Minibinder variants against Sjogrens syndrome scleroderma autoantigen 1

The target is Sjogrens syndrome scleroderma autoantigen 1 from unclassified Candidatus Bathyarchaeota.

Target sequence: MSEAERRAADWLREGARMLSEACPNCGSPLFDRKGEIWCPKCNKPIIGLVERLLAASVEEEATLQRLRETLIAKLQGLEKRLRSSRNIRELTAVAHAIYMLLASLELVGKLMRGEERP

Starting binder sequence: SYFLVFKDGAAYIADKLRGDPNASRQDKLKGLAKLESMLLFINSQAPKSARLKREMRQARKAVRKAMREVRAMIAA

All structures and binding effects described here are computed, and none is measured.

1. Binder Lys30, in helix 2, has no lasting contact with the target. What does K30D do to the predicted strength of the complex? Result: It strengthens it greatly, and this variant becomes the reference, the design on which later replacements are built and judged. Asp30 makes no lasting contact either, so contacts do not explain the gain. A negative charge may suit nearby target Arg17 better than a positive one.

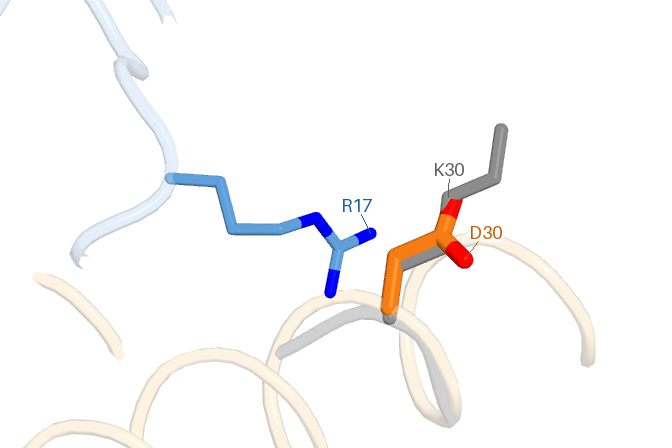
K30D near target Arg17, with the old side chain gray, the new one orange and the target blue. The close-ups each come from a single predicted structure, whose polar contacts are dashed; the discussion ignores those that don't recur across predictions.

2. Binder Tyr2, in helix 1, lies against target Ala4, Glu5, Ala8, Ser28, Pro29 and Pro40, and hydrogen-bonds to Ser28. What is the predicted consequence of Y2F? Result: Greatly reduced binding, so Tyr2 stays. The variant cannot be placed reliably on the target. Phenylalanine lacks only the hydroxyl, which suggests that the bond to target Ser28 helps anchor the ring.

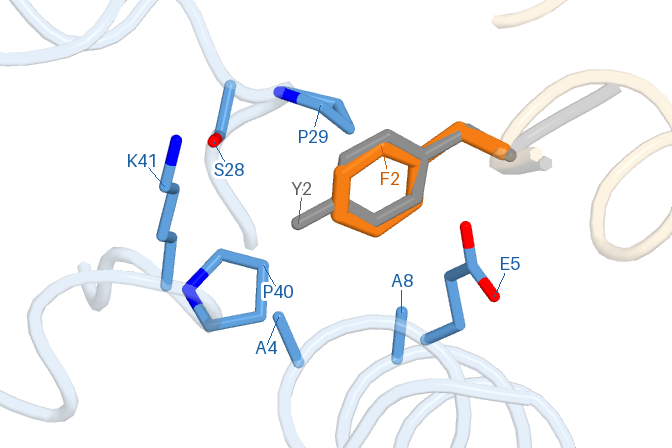
Y2F among target Ala4, Glu5, Ala8, Ser28, Pro29 and Pro40.

3. Binder Phe41, in helix 2, covers target Met18, Ser20, Glu21, Ala22, Ser28 and Pro29. Is the F41R variant predicted to be a stronger binder than the reference, or a weaker one? Result: A much weaker one, and it is set aside. No dependable binding arrangement emerges. Arginine probably brings a charge where the methionine and proline favor a nonpolar ring.

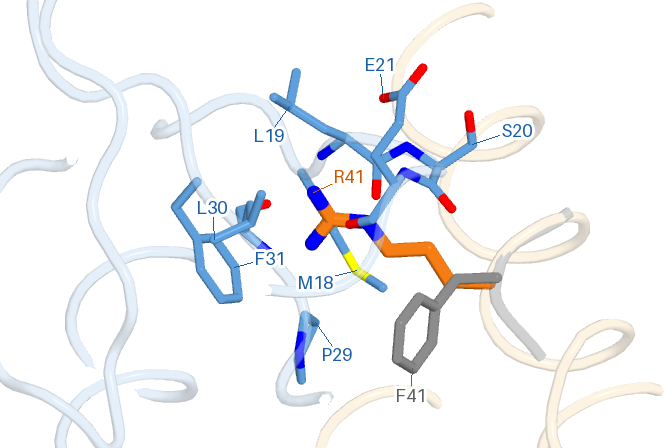
F41R overlaid on the reference complex, near target Met18, Ser20, Glu21 and Pro29.

4. Binder Val5, in helix 1, rests against Glu5, Ala8 and Ala9 of the target helix. Gain, loss or no change from V5H? Result: A large predicted loss, so Val5 stays. The variant's position on the target is uncertain. Histidine may be too bulky and polar for such a close approach to the alanines.

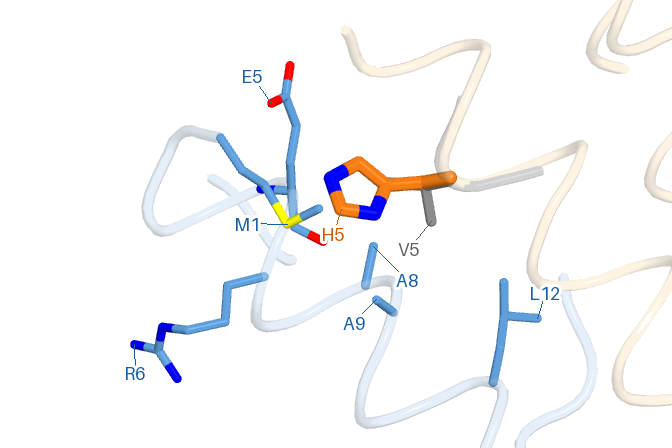
V5H overlaid on the reference complex, near target Glu5, Ala8, Ala9 and Leu12.

5. In binder helix 1, Val5 meets the target helix, Phe6 touches target Met18 and Pro29, and Tyr12 touches target Arg13. Is predicted binding lower or higher after V5K+F6R+Y12Q? Result: Much lower, and none of the replacements is kept. The new contacts cannot be assigned reliably. Charges at two nonpolar positions are a plausible cause, but this step cannot separate the three effects.

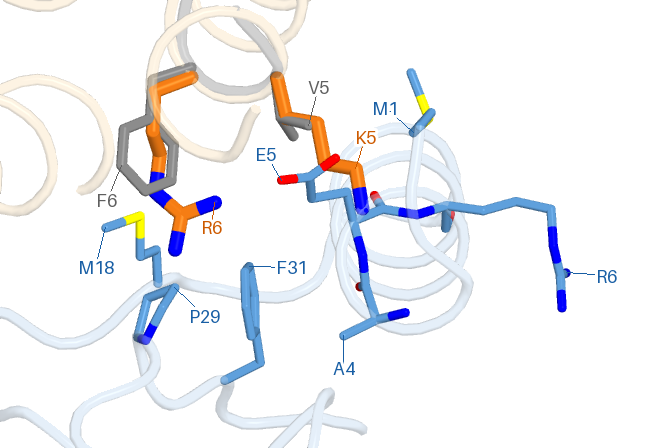
V5K and F6R overlaid on the reference complex, near target Glu5, Met18 and Pro29.

6. Binder Phe41 spans the target loops around Met18 and Pro29. What does F41W do to the modelled strength of the complex? Result: It weakens it, so Phe41 stays. Trp41 reaches target Met18 and Pro29 but gives up Ser20, Glu21, Ala22 and Ser28. Elsewhere, binder Phe6 picks up target Leu12, and binder Lys34 stops leaning on target Arg17. The larger ring probably fits less well, so aromatic character alone seems insufficient.

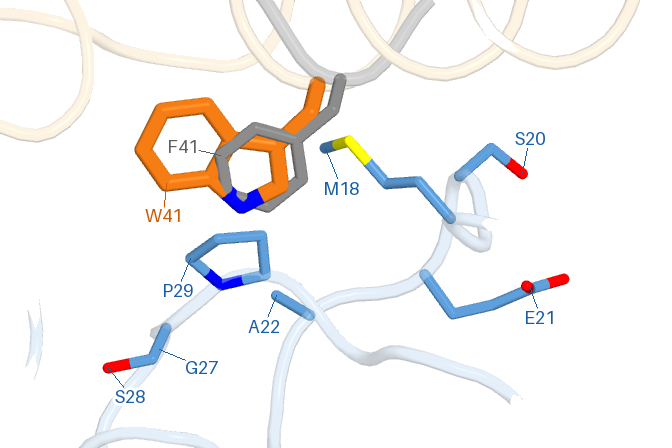
F41W beside target Met18, Ser20, Glu21, Ala22, Ser28 and Pro29.

7. Binder Ser1, just before helix 1, hydrogen-bonds through its backbone to target Glu5. What is the expected consequence of S1Y? Result: Greatly reduced binding, so Ser1 stays. The modelled arrangement is too uncertain to read. A backbone bond need not depend on the side chain, so the cause is unclear, though a large ring may crowd this end of the interface.

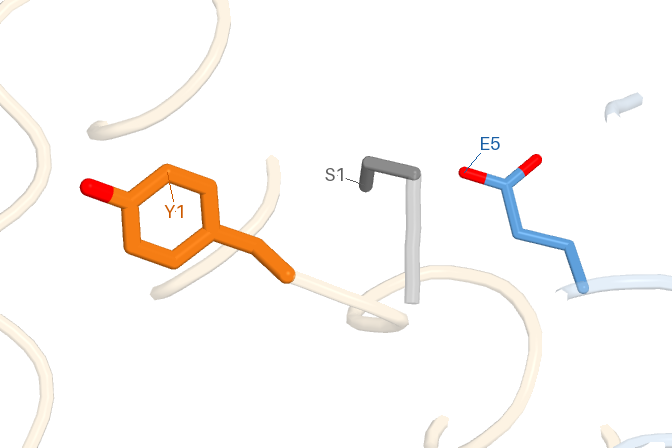
S1Y overlaid on the reference complex, beside target Glu5.

8. Binder Tyr12 lies against Arg13 of the target helix. Is the Y12F variant predicted to be a stronger binder than the reference, or a weaker one? Result: Neither; it is about equivalent, and Tyr12 stays. Phe12 keeps the contact with target Arg13, so the hydroxyl appears dispensable here, unlike that of binder Tyr2.

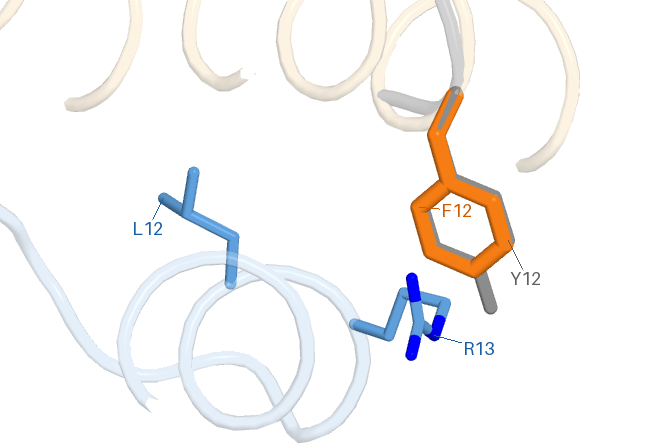
Y12F beside target Leu12 and Arg13, with the earlier binder overlaid on the variant complex.

9. Binder Phe6 sits against target Met18 and Pro29. Gain, loss or no change from F6I? Result: A predicted gain, and the reference now carries K30D+F6I. Ile6 touches only target Met18, while binder Phe41 loses touch with target Glu21, Ala22 and Ser28. These lost contacts do not explain the gain, but a compact aliphatic side chain may settle against the methionine more easily than a ring.

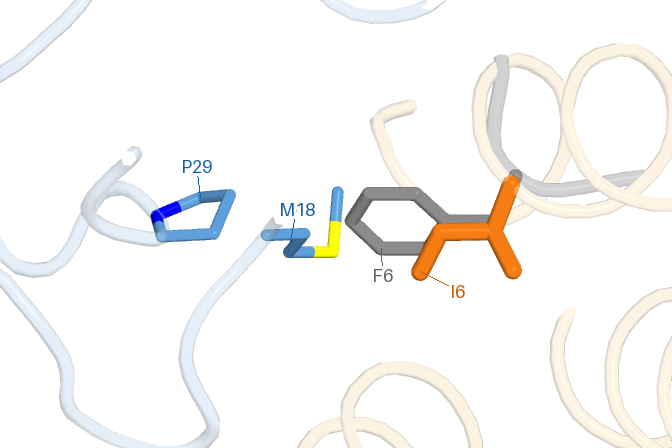
F6I beside target Met18 and Pro29.

10. Binder Met38, in helix 2, rests on target Leu12 and Met18. Is predicted binding lower or higher after M38F? Result: Lower, so Met38 stays. Phe38 keeps the same partners, but binder Tyr2 loses target Ala4 and Ser28, including its hydrogen bond. A rigid ring in place of a flexible chain may shift the binder enough to disturb that anchor.

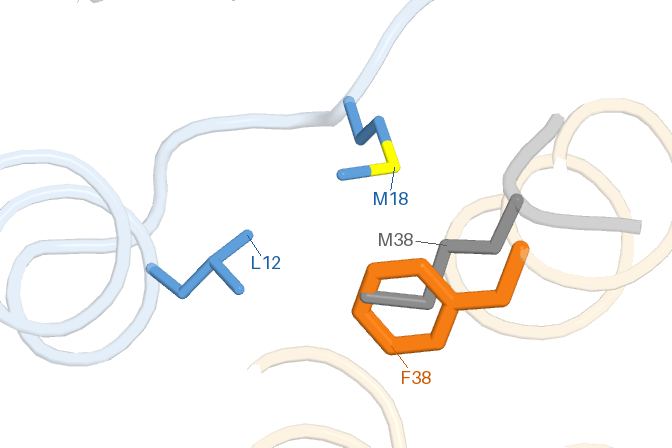
M38F beside target Leu12 and Met18.

11. In binder helix 2, Lys34 hydrogen-bonds to the backbone of target Gly15 and leans on Arg17, while Ser44 grazes target Ser20. Binder Arg68, in helix 3, has no lasting target contact. What does K34N+S44K+R68K do to the predicted strength of the complex? Result: It strengthens it, and all three replacements join the reference. Asn34 bonds to the backbone of target Ala16 and Met18 and still touches Arg17. Lys44 bonds to the backbone of target Ser20, and Lys68 remains without a steady partner. Among other shifts, binder Tyr12 gains a bond to the backbone of target Arg13. The bonds along the target loop plausibly help, but no single replacement can be credited.

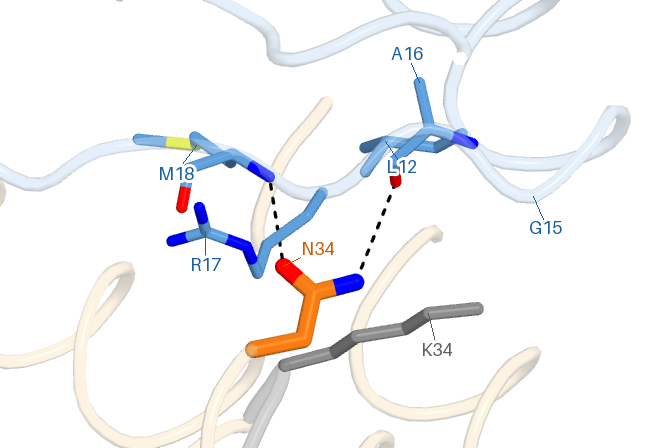
K34N beside target Gly15, Ala16, Arg17 and Met18.

12. Binder Tyr2 bridges the target helix and target Ser28, Pro29 and Pro40. What is the predicted consequence of Y2K? Result: Greatly reduced binding, and the reference stands. Lys2 touches only target Pro29, and the bond to Ser28 is gone. Together with Y2F, this suggests that the site needs both the ring and its hydroxyl.

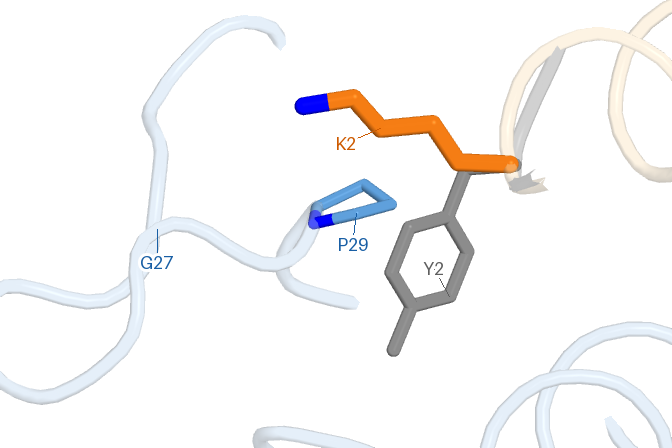
Y2K near target Gly27 and Pro29, with the earlier binder overlaid on the variant complex.

13. Binder Ile6 touches target Met18. Is the I6P variant expected to be a stronger binder than the reference, or a weaker one? Result: A weaker one, so Ile6 stays. Pro6 still meets Met18, but binder Tyr2 leaves target Ala4, Glu5 and Ala8, touching Gly27 and bonding to the backbone of Cys26. Proline lacks a backbone amide hydrogen and may distort the start of helix 1, displacing the tyrosine.

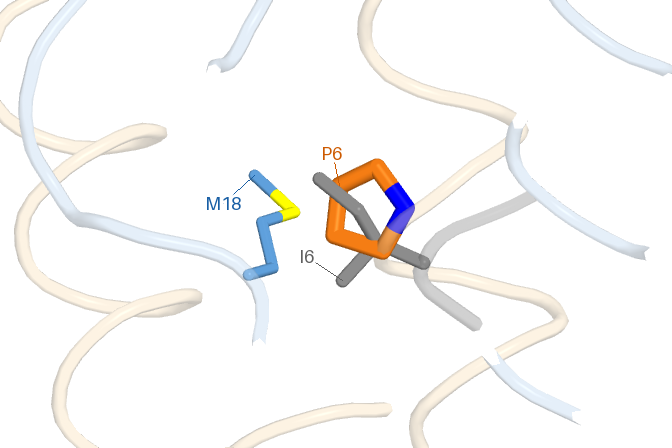
I6P beside target Met18.

14. Binder Ile6 offers target Met18 a branched, nonpolar side chain. Gain, loss or no change from I6Y? Result: A large predicted loss, and Ile6 again stays. Tyr6 touches target Met18 and Pro29, binder Ser37 gains a bond to the backbone of target Met18, and binder Phe41 regains target Glu21. Added contacts do not account for a loss. The ring may fit poorly, with a further cost for burying its hydroxyl.

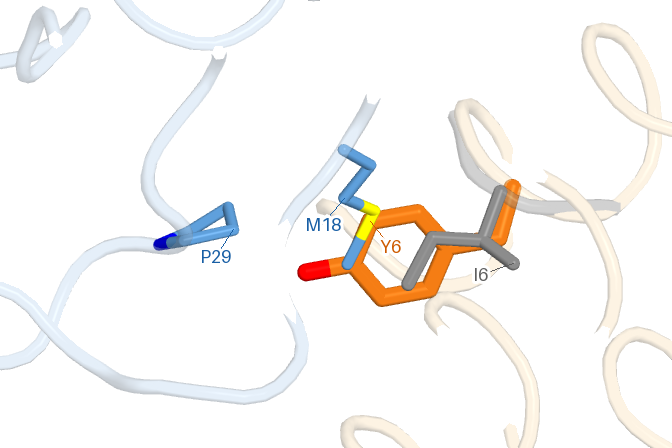
I6Y beside target Met18 and Pro29.

15. Binder Tyr12 lies against target Arg13 and bonds to its backbone. Is predicted binding lower or higher after Y12E? Result: Neither; it is essentially the same, and Tyr12 stays. Glu12 forms a salt bridge with target Arg13, which may roughly repay the lost packing and hydrogen bond.

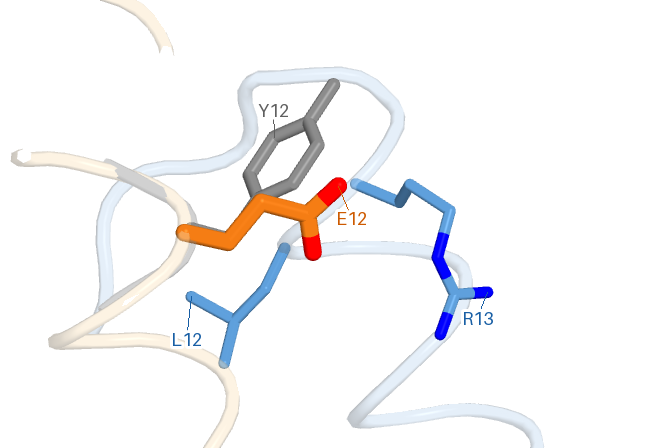
Y12E beside target Leu12 and Arg13.

16. Binder Gly9, in helix 1, only brushes target Leu12. What does G9Y do to the computed strength of the complex? Result: Nothing notable, so Gly9 stays. Tyr9 settles against target Leu12 and binder Ser37 bonds to the backbone of target Met18, but binder Tyr12 loses its bond to target Arg13. These changes may cancel out.

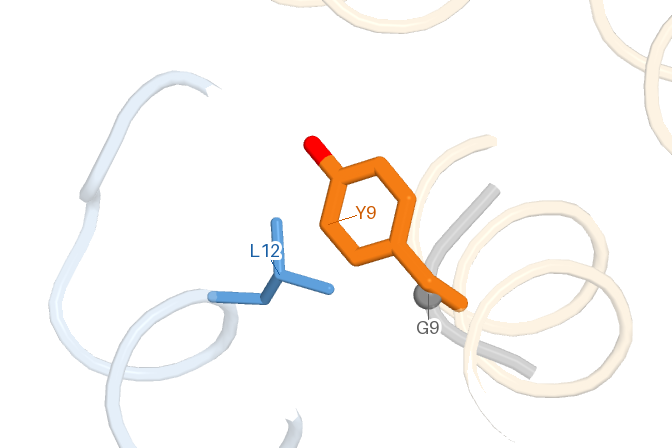
G9Y beside target Leu12.

The highest-ranked variant carries F6I+K30D+K34N+S44K+R68K. It is predicted to bind far better than the starting design, and its interface is modelled with confidence.

Final binder sequence: SYFLVIKDGAAYIADKLRGDPNASRQDKLDGLANLESMLLFINKQAPKSARLKREMRQARKAVRKAMKEVRAMIAA

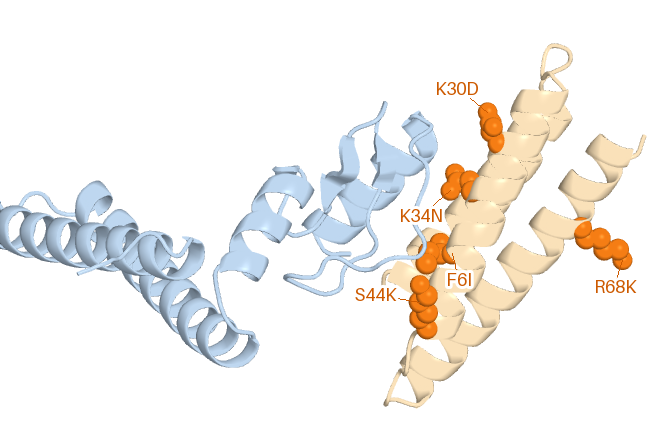
The final complex, with the target pale blue, the binder pale orange and side chains that differ from the start as orange spheres.

The predictions favor an interface carried by binder positions 2, 5, 6, 38 and 41. Helix 1 does best with tyrosine at 2, bonded to target Ser28, small nonpolar valine at 5, and isoleucine at 6 against target Met18. Helix 2 does best with flexible methionine at 38 and phenylalanine at 41, both also on Met18. Around this core, the predictions favor serine over tyrosine at binder position 1, aspartate over lysine at 30, and Asn34 and Lys44 bonding to the target loop's backbone, though these last two are tested only as part of a group. Binder positions 9 and 12 tolerate the replacements tried. The changes to avoid are larger rings or charges in the core, proline at 6, and anything that strips binder Tyr2 of its hydroxyl or pulls it from its site.